The target is a glyoxalase/bleomycin resistance protein/dioxygenase from Actinomycetota; the sequence shown may be one domain of it.

Target sequence: MARMNPKLTHFAINADDVDATQAFYRAVFGWQFQDYGPPGFVQILDASGSAPIGAIQQRRQLLDDEPTRGFECTFGVDDVEAVRERVLAAGGRILMEKFTISKVGTLIAFEDPGGNPALAMEYDDDAE

Starting nanobody: EVQLVESGGGLVQPGGSLRLSCAASGFDFRFFAMAWFRQAPGKEREFVAESANPDVAYYGASVVGRFTMSRDDSKNTVYLQMNSLRAEDTAVYYCAARFGSGISPEYDYWGQGTLVTVSS

Structure prediction before any mutation:
Amino acid sequence: MARMNPKLTHFAINADDVDATQAFYRAVFGWQFQDYGPPGFVQILDASGSAPIGAIQQRRQLLDDEPTRGFECTFGVDDVEAVRERVLAAGGRILMEKFTISKVGTLIAFEDPGGNPALAMEYDDDAE
Amino acid sequence: EVQLVESGGGLVQPGGSLRLSCAASGFDFRFFAMAWFRQAPGKEREFVAESANPDVAYYGASVVGRFTMSRDDSKNTVYLQMNSLRAEDTAVYYCAARFGSGISPEYDYWGQGTLVTVSS
């Protein structure tokens, strides 16, 4: 059953220089950060320091031969397979087929007809 | 089915070099950060290096300046060039993969490991 009103649940900032990007957003938005995993992976907390809102990550390439620019947005959905079918029917294409992140959920990556990559995640705390 | 297969381990003298390879299959390599970890007998697994794209890699403090990680996305393969090896580099070296976004730091896939022994 597809979500009636999908919501932005995560954003990731692709960066060639994670430290410089972190310093920029600290200065401009007052975000706080924490290390949460390997080097070069930085979780973004809101100004109060209490809740994660996204991450700064090593730049990756979701489209062939073109580094991802801007922010990768992940939208929470009720039924990622239904979203996959709707993406294709609406003129998009699938960049990454369903993949399950353990204890997080199952997601796809897609490109809209405007050339923008995005992700849809069916969250499932019991995902294997 | 996802598979990560390491190769290139062996016996080497201190000061020597080795190059490890990890061949990956079963996932779209573009979307993953690839990493090397190592585990010496009786010790915790230690982060060695990670790369989410061919241009950049991050290293653990104990290996920075001596090890170089690279990835060839066209071959779904990552490499670890280990120079100036020391006895403390003796370990089983593991290839690992995680989804490359900032959604999760956890590594979902691990190889079987390849043994590197550095001794006189």

Structures and binding changes alike come from computation, not from the lab. Residues are numbered sequentially along each chain.

## Round 1: G100L

G100L — predicted call: no difference. The starting nanobody therefore remains the reference, the best design so far. Position 100 is in CDR3, where the glycine only grazes the target's Q57 and R60. L100 packs against both and adds a backbone hydrogen bond to R60. Elsewhere, the binder's R30 loses its side-chain hydrogen bonds to the backbone of L62 and L95. The gains and losses plausibly offset each other.

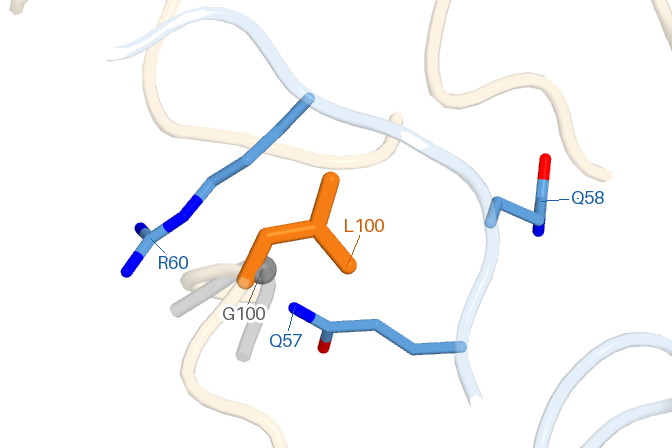
Close-up of G100L in the binder, with the old side chain in gray, the new one in orange and target residues Q57, Q58 and R60 in blue. Dashes in these pictures mark polar contacts in a single prediction; the description keeps to bonds found in a majority of the models.

## Round 2: Y109F

In the Y109F variant, the binder's predicted hold on the target is unchanged, and the reference stays. This CDR3 residue packs its side chain against the target's F99 before and after the substitution. The tyrosine hydroxyl has no contact of its own, which probably explains why removing it matters so little: the aromatic ring is kept.

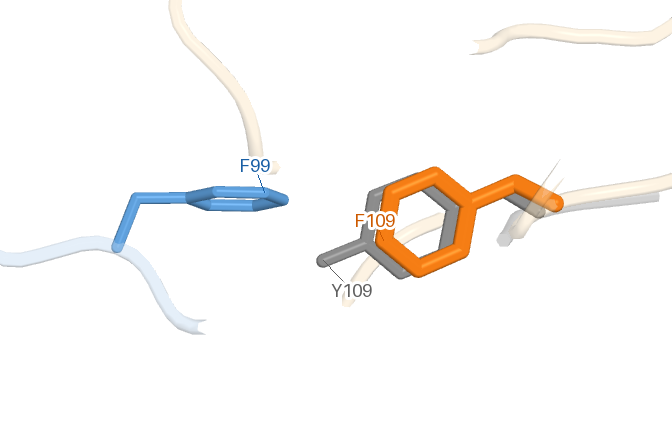
Close-up of Y109F in the binder, facing target residue F99.

## Round 3: G102Y

CDR3 substitution G102Y in the binder — predicted to weaken binding to the target. The reference is kept. G102 makes backbone hydrogen bonds to the target's H10 and Q57. Y102 makes neither and packs on I101 instead, while the neighboring I103 loses its contact with T74. A likely reason is size: a bulky ring appears hard to accommodate where glycine brings the backbone close to the target.

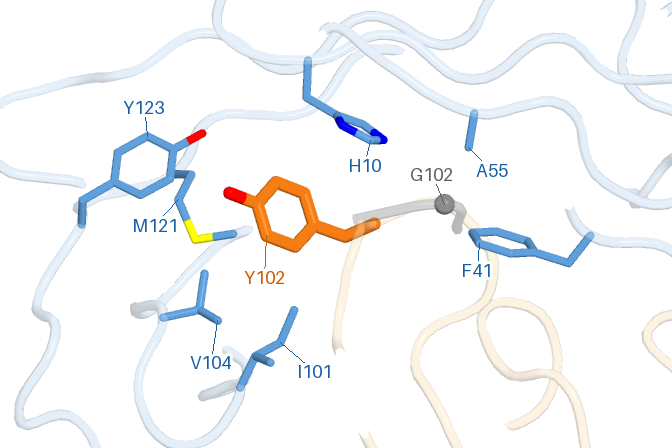
Close-up of G102Y in the binder, with target residues H10, F41, A55, I101, V104, M121 and Y123.

## Round 4: D108Q

The D108Q variant is predicted to show binding on par with the reference, which does not change. D108, late in CDR3, lies near the target's T100, I101 and S102 but hardly touches them. Q108 reaches F99 and packs there. One polar side chain replaces another at a lightly engaged position, so the extra contact probably adds little.

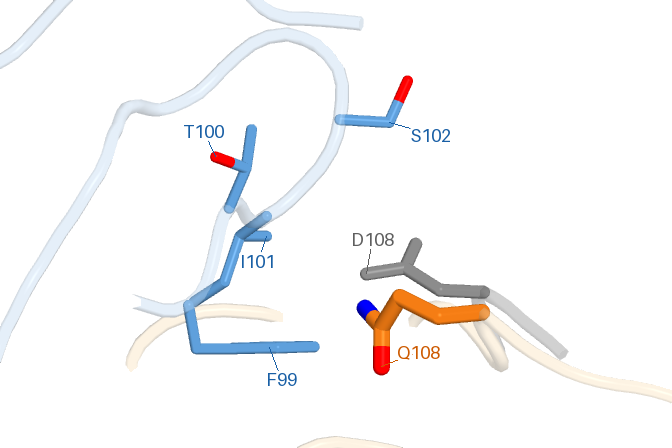
Close-up of D108Q in the binder, with target residues F99, T100, I101 and S102.

## Round 5: N53L

Evaluated N53L. This binder is predicted to bind more strongly than the reference, and it becomes the new reference. In CDR2, the N53 side chain hydrogen-bonds to the backbone of the target's R59. L53 gives that up and packs across R59, R60, Q61 and P67. Some contacts made by R30, F31 and F99 of the binder disappear, yet the prediction still improves. The broader nonpolar contact likely outweighs the single hydrogen bond.

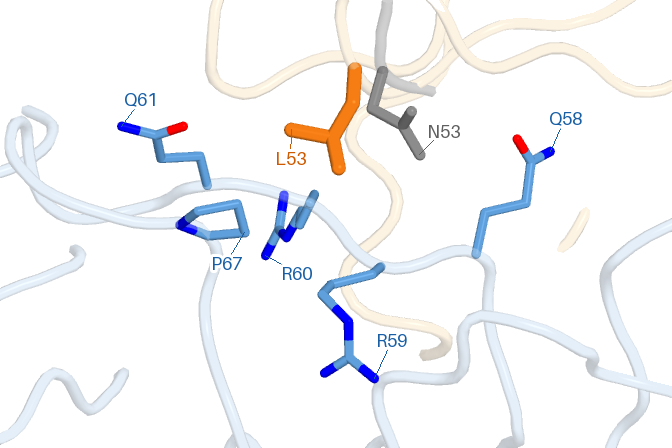
Close-up of N53L in the binder, with target residues Q58, R59, R60, Q61 and P67.

## Round 6: Y107I

Assuming the binder acquires Y107I, the complex with the target is expected to be as stable as before. The reference stands. Y107, in CDR3, packs on the target's P38; I107 has no lasting contact. G102 also loses its backbone hydrogen bond to Q57, and I103 its contact with H10. The contacts alone would suggest a loss, so they do not explain this result.

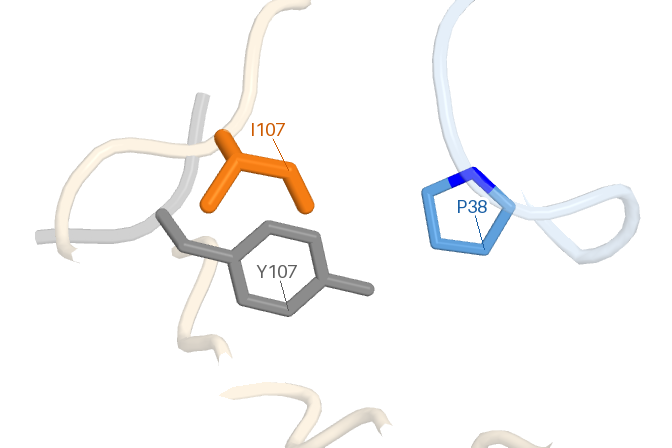
Close-up of Y107I in the binder, near target residue P38.

## Round 7: Y58V

Y58V — predicted call: no difference. The reference is retained. Y58, at the end of CDR2, packs on the target's P39, G40 and Q58, and its side chain hydrogen-bonds to the backbone of V18. V58 keeps only Q58, while P105 of the binder picks up G37. The tyrosine's additional contacts seem to contribute little to the predicted binding.

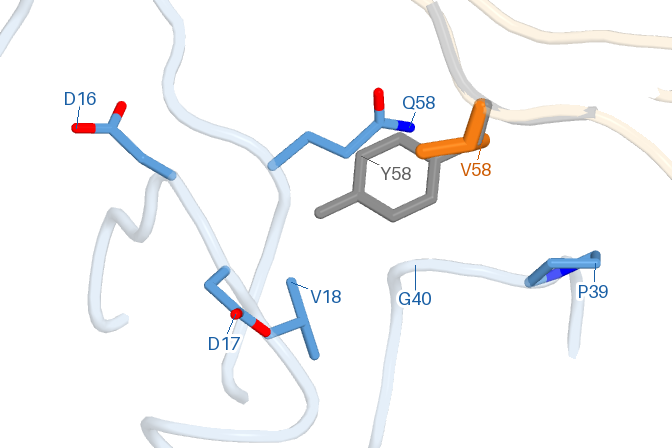
Close-up of Y58V in the binder, with target residues D16, D17, V18, P39, G40 and Q58.

## Round 8: I103D

In the I103D variant, the binder's predicted hold on the target is stronger, so this design, which also carries L53, becomes the reference. I103, in CDR3, packs on the target's H10, T74 and M121. D103 packs on V104 instead. Next to it, G102 exchanges a backbone hydrogen bond to Q57 for one to Q43, and F37 gains contact with P38. These contacts do not clearly account for the gain; an acidic side chain may simply suit the polar H10 nearby.

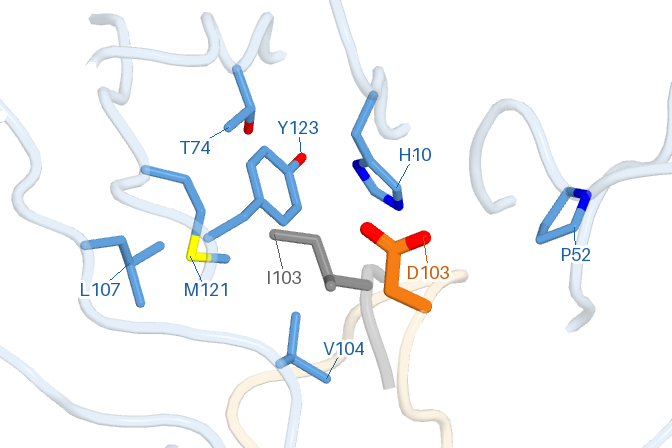
Close-up of I103D in the binder, with target residues H10, P52, T74, V104, L107, M121 and Y123.

## Round 9: R30L

CDR1 substitution R30L in the binder — predicted to weaken binding to the target. The reference holds. R30 forms a salt bridge with the target's D64, and its side chain hydrogen-bonds to the backbone of L62. L30 can do neither and packs on Q61. The loss of the positive charge opposite D64 is the probable cause.

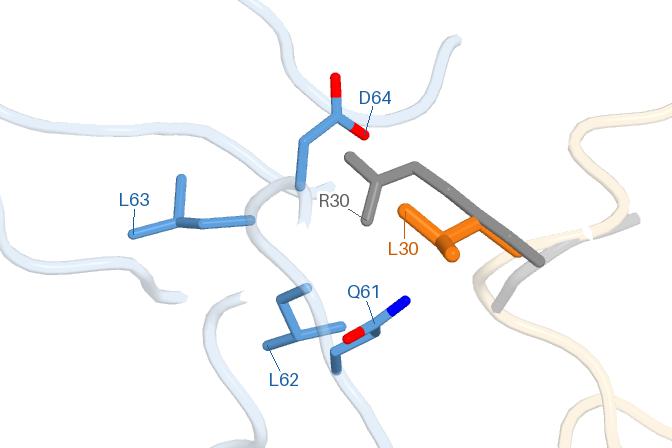
Close-up of R30L in the binder, with target residues Q61, L62, L63 and D64.

## Round 10: Y58V

The Y58V variant, now built on the newer reference, is predicted to show binding on par with it, and the reference is unchanged. Here the Y58 side chain hydrogen-bonds to the backbone of the target's D16 and packs on P39, G40 and Q58. V58 retains P39 and Q58. As before, the smaller side chain appears sufficient.

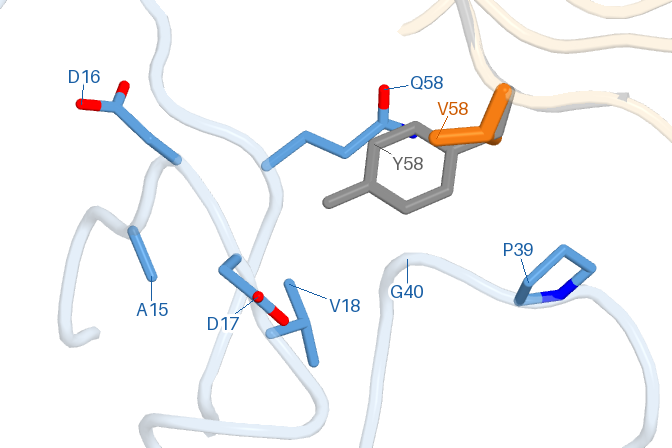
Close-up of Y58V in the binder, with target residues A15, D16, D17, V18, P39, G40 and Q58.

## Round 11: D28N

Evaluated D28N. This binder is predicted to bind as strongly as the reference, which stays in place. D28, in CDR1, packs on the target's M96. N28 keeps that contact and adds a side-chain hydrogen bond to the backbone of L95, while L53 loses its contact with Q61. The new hydrogen bond seems to bring no net benefit by itself.

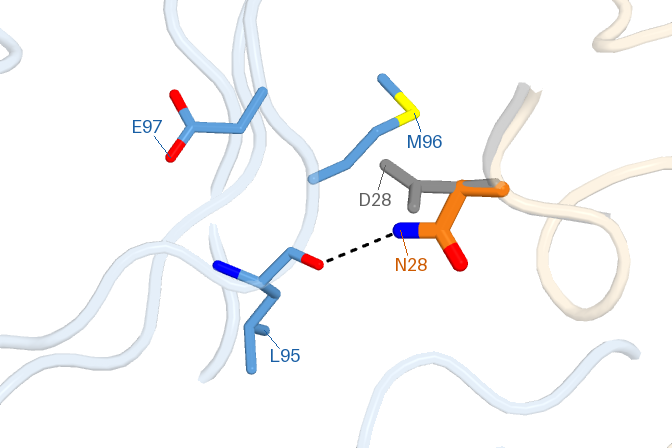
Close-up of D28N in the binder, with target residues L95, M96 and E97.

## Round 12: F99M

Assuming the binder acquires F99M, the complex with the target is expected to be far less stable. The reference remains. The binder's F99, in CDR3, packs on the target's R60, M96, F99, L107 and L119, and its backbone hydrogen-bonds to R60. M99 keeps M96 and the target's F99, gains I101, and loses the rest. Methionine, lacking an aromatic ring, probably fills this largely nonpolar surface less well.

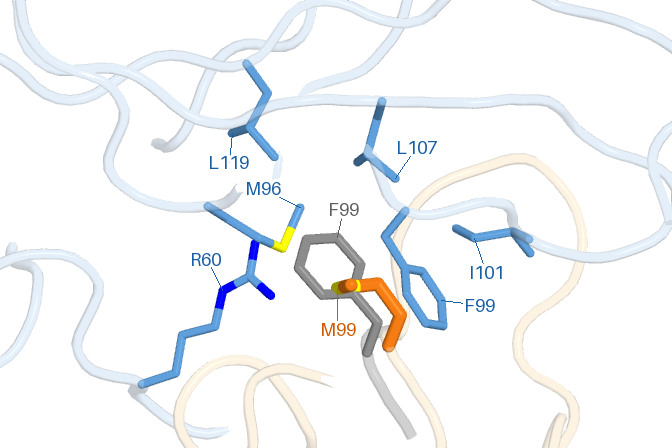
Close-up of F99M in the binder, with target residues R60, M96, F99, I101, L107 and L119.

## Round 13: F31S/L53E/D103L

F31S/L53E/D103L — predicted call: much worse. The reference stays. In CDR1, F31 packs on the target's L62, L95 and M96 and has a backbone hydrogen bond to R60; S31 offers only a side-chain hydrogen bond to the backbone of Q61. In CDR2, E53 keeps R59 but loses R60, Q61 and P67, and lies near the like-charged D16. In CDR3, L103 exchanges V104 for H10 and I101, and G102 loses its backbone hydrogen bonds to H10 and Q43. Lost nonpolar contact is a plausible contributor, but the three effects cannot be separated.

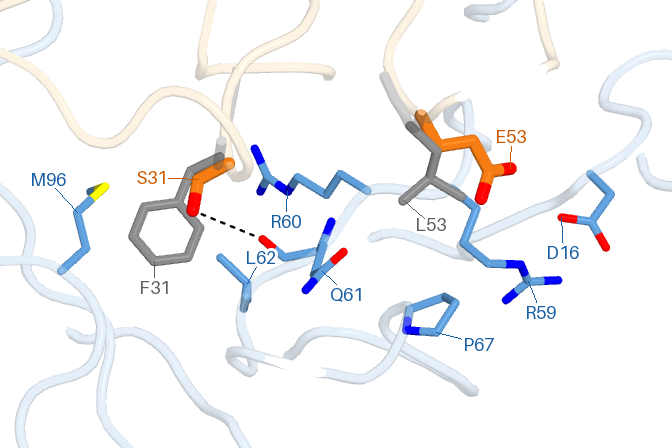
Close-up of F31S and L53E in the binder, with target residues D16, R59, R60, Q61, L62, P67 and M96.

## Round 14: G100P

In the G100P variant, the binder's predicted hold on the target is much weaker, and the reference is kept. G100 lightly touches the target's F41, Q57 and R60; P100 packs on R60. Next to it, however, F99 loses its backbone hydrogen bond to R60. Proline's rigidity may disturb this stretch of CDR3, which would fit with leucine having been tolerated here.

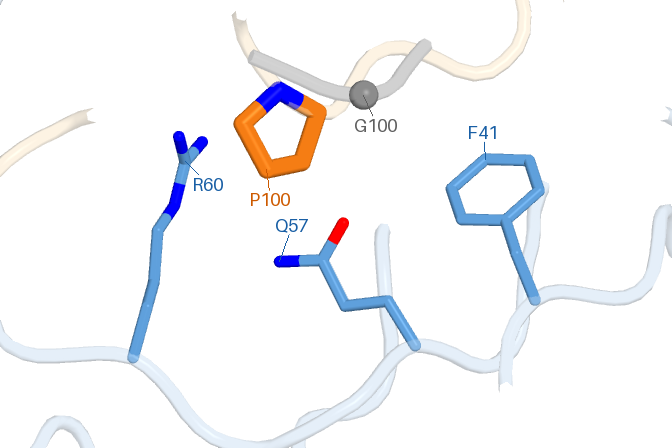
Close-up of G100P in the binder, with target residues F41, Q57 and R60.

## Round 15: L53N/G102A/D103G

CDR2 and CDR3 substitutions L53N/G102A/D103G in the binder — predicted to weaken binding to the target. The reference does not move. N53 restores the side-chain hydrogen bond to the backbone of the target's R59 but gives up the packing of L53. A102 loses the backbone hydrogen bonds to H10 and Q43, which G103 takes over while losing the aspartate side chain. Since those bonds are still made, the missing side chains at 53 and 103 may matter more, though the combination leaves this open.

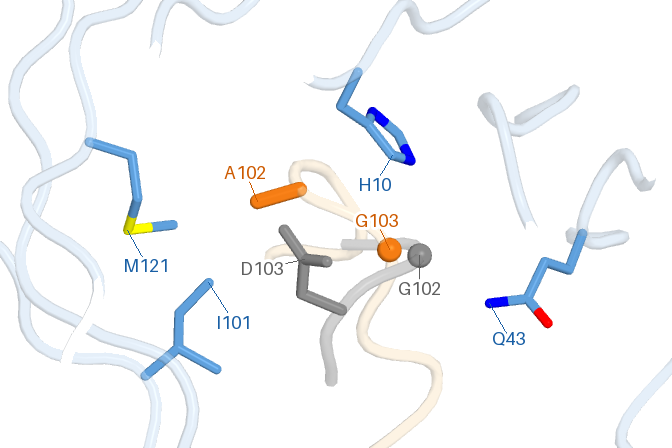
Close-up of G102A and D103G in the binder, with the old binder laid onto the new pose and target residues H10, Q43, I101 and M121.

## Round 16: F99L

The F99L variant is predicted to show weaker binding than the reference, which is retained. L99 preserves the backbone hydrogen bond to the target's R60 and packs on M96, F99, I101 and L107, but loses packing on R60 and L119. G102 also loses its backbone hydrogen bond to Q43. Leucine is nonpolar but smaller than phenylalanine and not aromatic, which probably leaves the contact poorer.

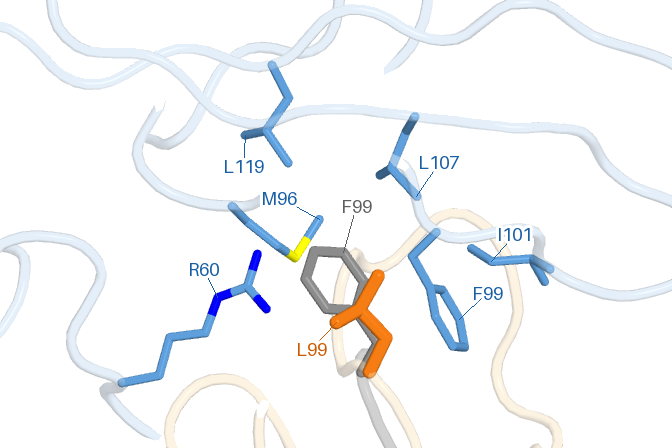
Close-up of F99L in the binder, with target residues R60, M96, F99, I101, L107 and L119.

## Round 17: D28K/Y58V/D108T

Evaluated D28K/Y58V/D108T. This binder is predicted to bind more strongly than the reference and replaces it. K28 packs on the target's M96 and adds a side-chain hydrogen bond to the backbone of L95. V58 keeps P39 and Q58. T108 loses D108's contact with F99, where V2 and F27 of the binder now pack. Y58V alone made no predicted difference twice, so the gain more likely involves D28K, D108T or the combination; nothing here isolates which.

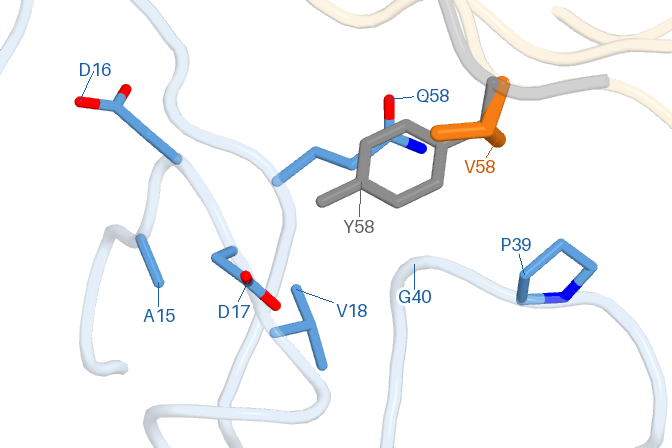
Close-up of Y58V in the binder, with target residues A15, D16, D17, V18, P39, G40 and Q58.

## The best design and what the target favors

The best design carries D28K, N53L, Y58V, I103D and D108T, and is predicted to bind far better than the starting nanobody.

Final nanobody: EVQLVESGGGLVQPGGSLRLSCAASGFKFRFFAMAWFRQAPGKEREFVAESALPDVAVYGASVVGRFTMSRDDSKNTVYLQMNSLRAEDTAVYYCAARFGSGDSPEYTYWGQGTLVTVSS

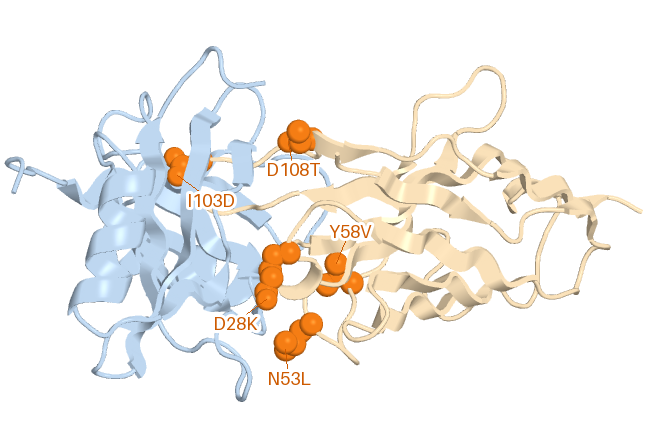
The whole final complex, with the target in pale blue, the binder in pale orange and the side chains that differ from the start as orange spheres.

The predictions favor a phenylalanine at binder position 99, set against the target's M96, I101, L107 and L119; methionine and leucine both fall short. They favor a positive charge at position 30, where arginine pairs with the target's D64. At position 53, a nonpolar side chain such as leucine, lying over R60 and P67, is preferred to asparagine.

Position 103 favors aspartate over isoleucine. In the final model its side chain hydrogen-bonds to the target's H10 and Y123. Leucine and glycine there appear only in combinations predicted to be worse, so their own effects are uncertain. The same doubt covers serine at 31, although the phenylalanine there makes broad nonpolar contact.

Glycine is the safer choice at 102, since tyrosine is predicted to weaken binding; alanine was tried only alongside other changes. Position 100 tolerates leucine but not proline. Positions 58, 107 and 109 accept the smaller or less polar side chains tried, with little predicted effect. Lysine at 28 and threonine at 108 belong to the best design, but their separate contributions remain unknown.

In short, the predictions favor keeping the aromatic anchor at 99 and the charge at 30, adding nonpolar cover at 53 and an acid at 103, and avoiding bulk at 102 or a rigid residue at 100.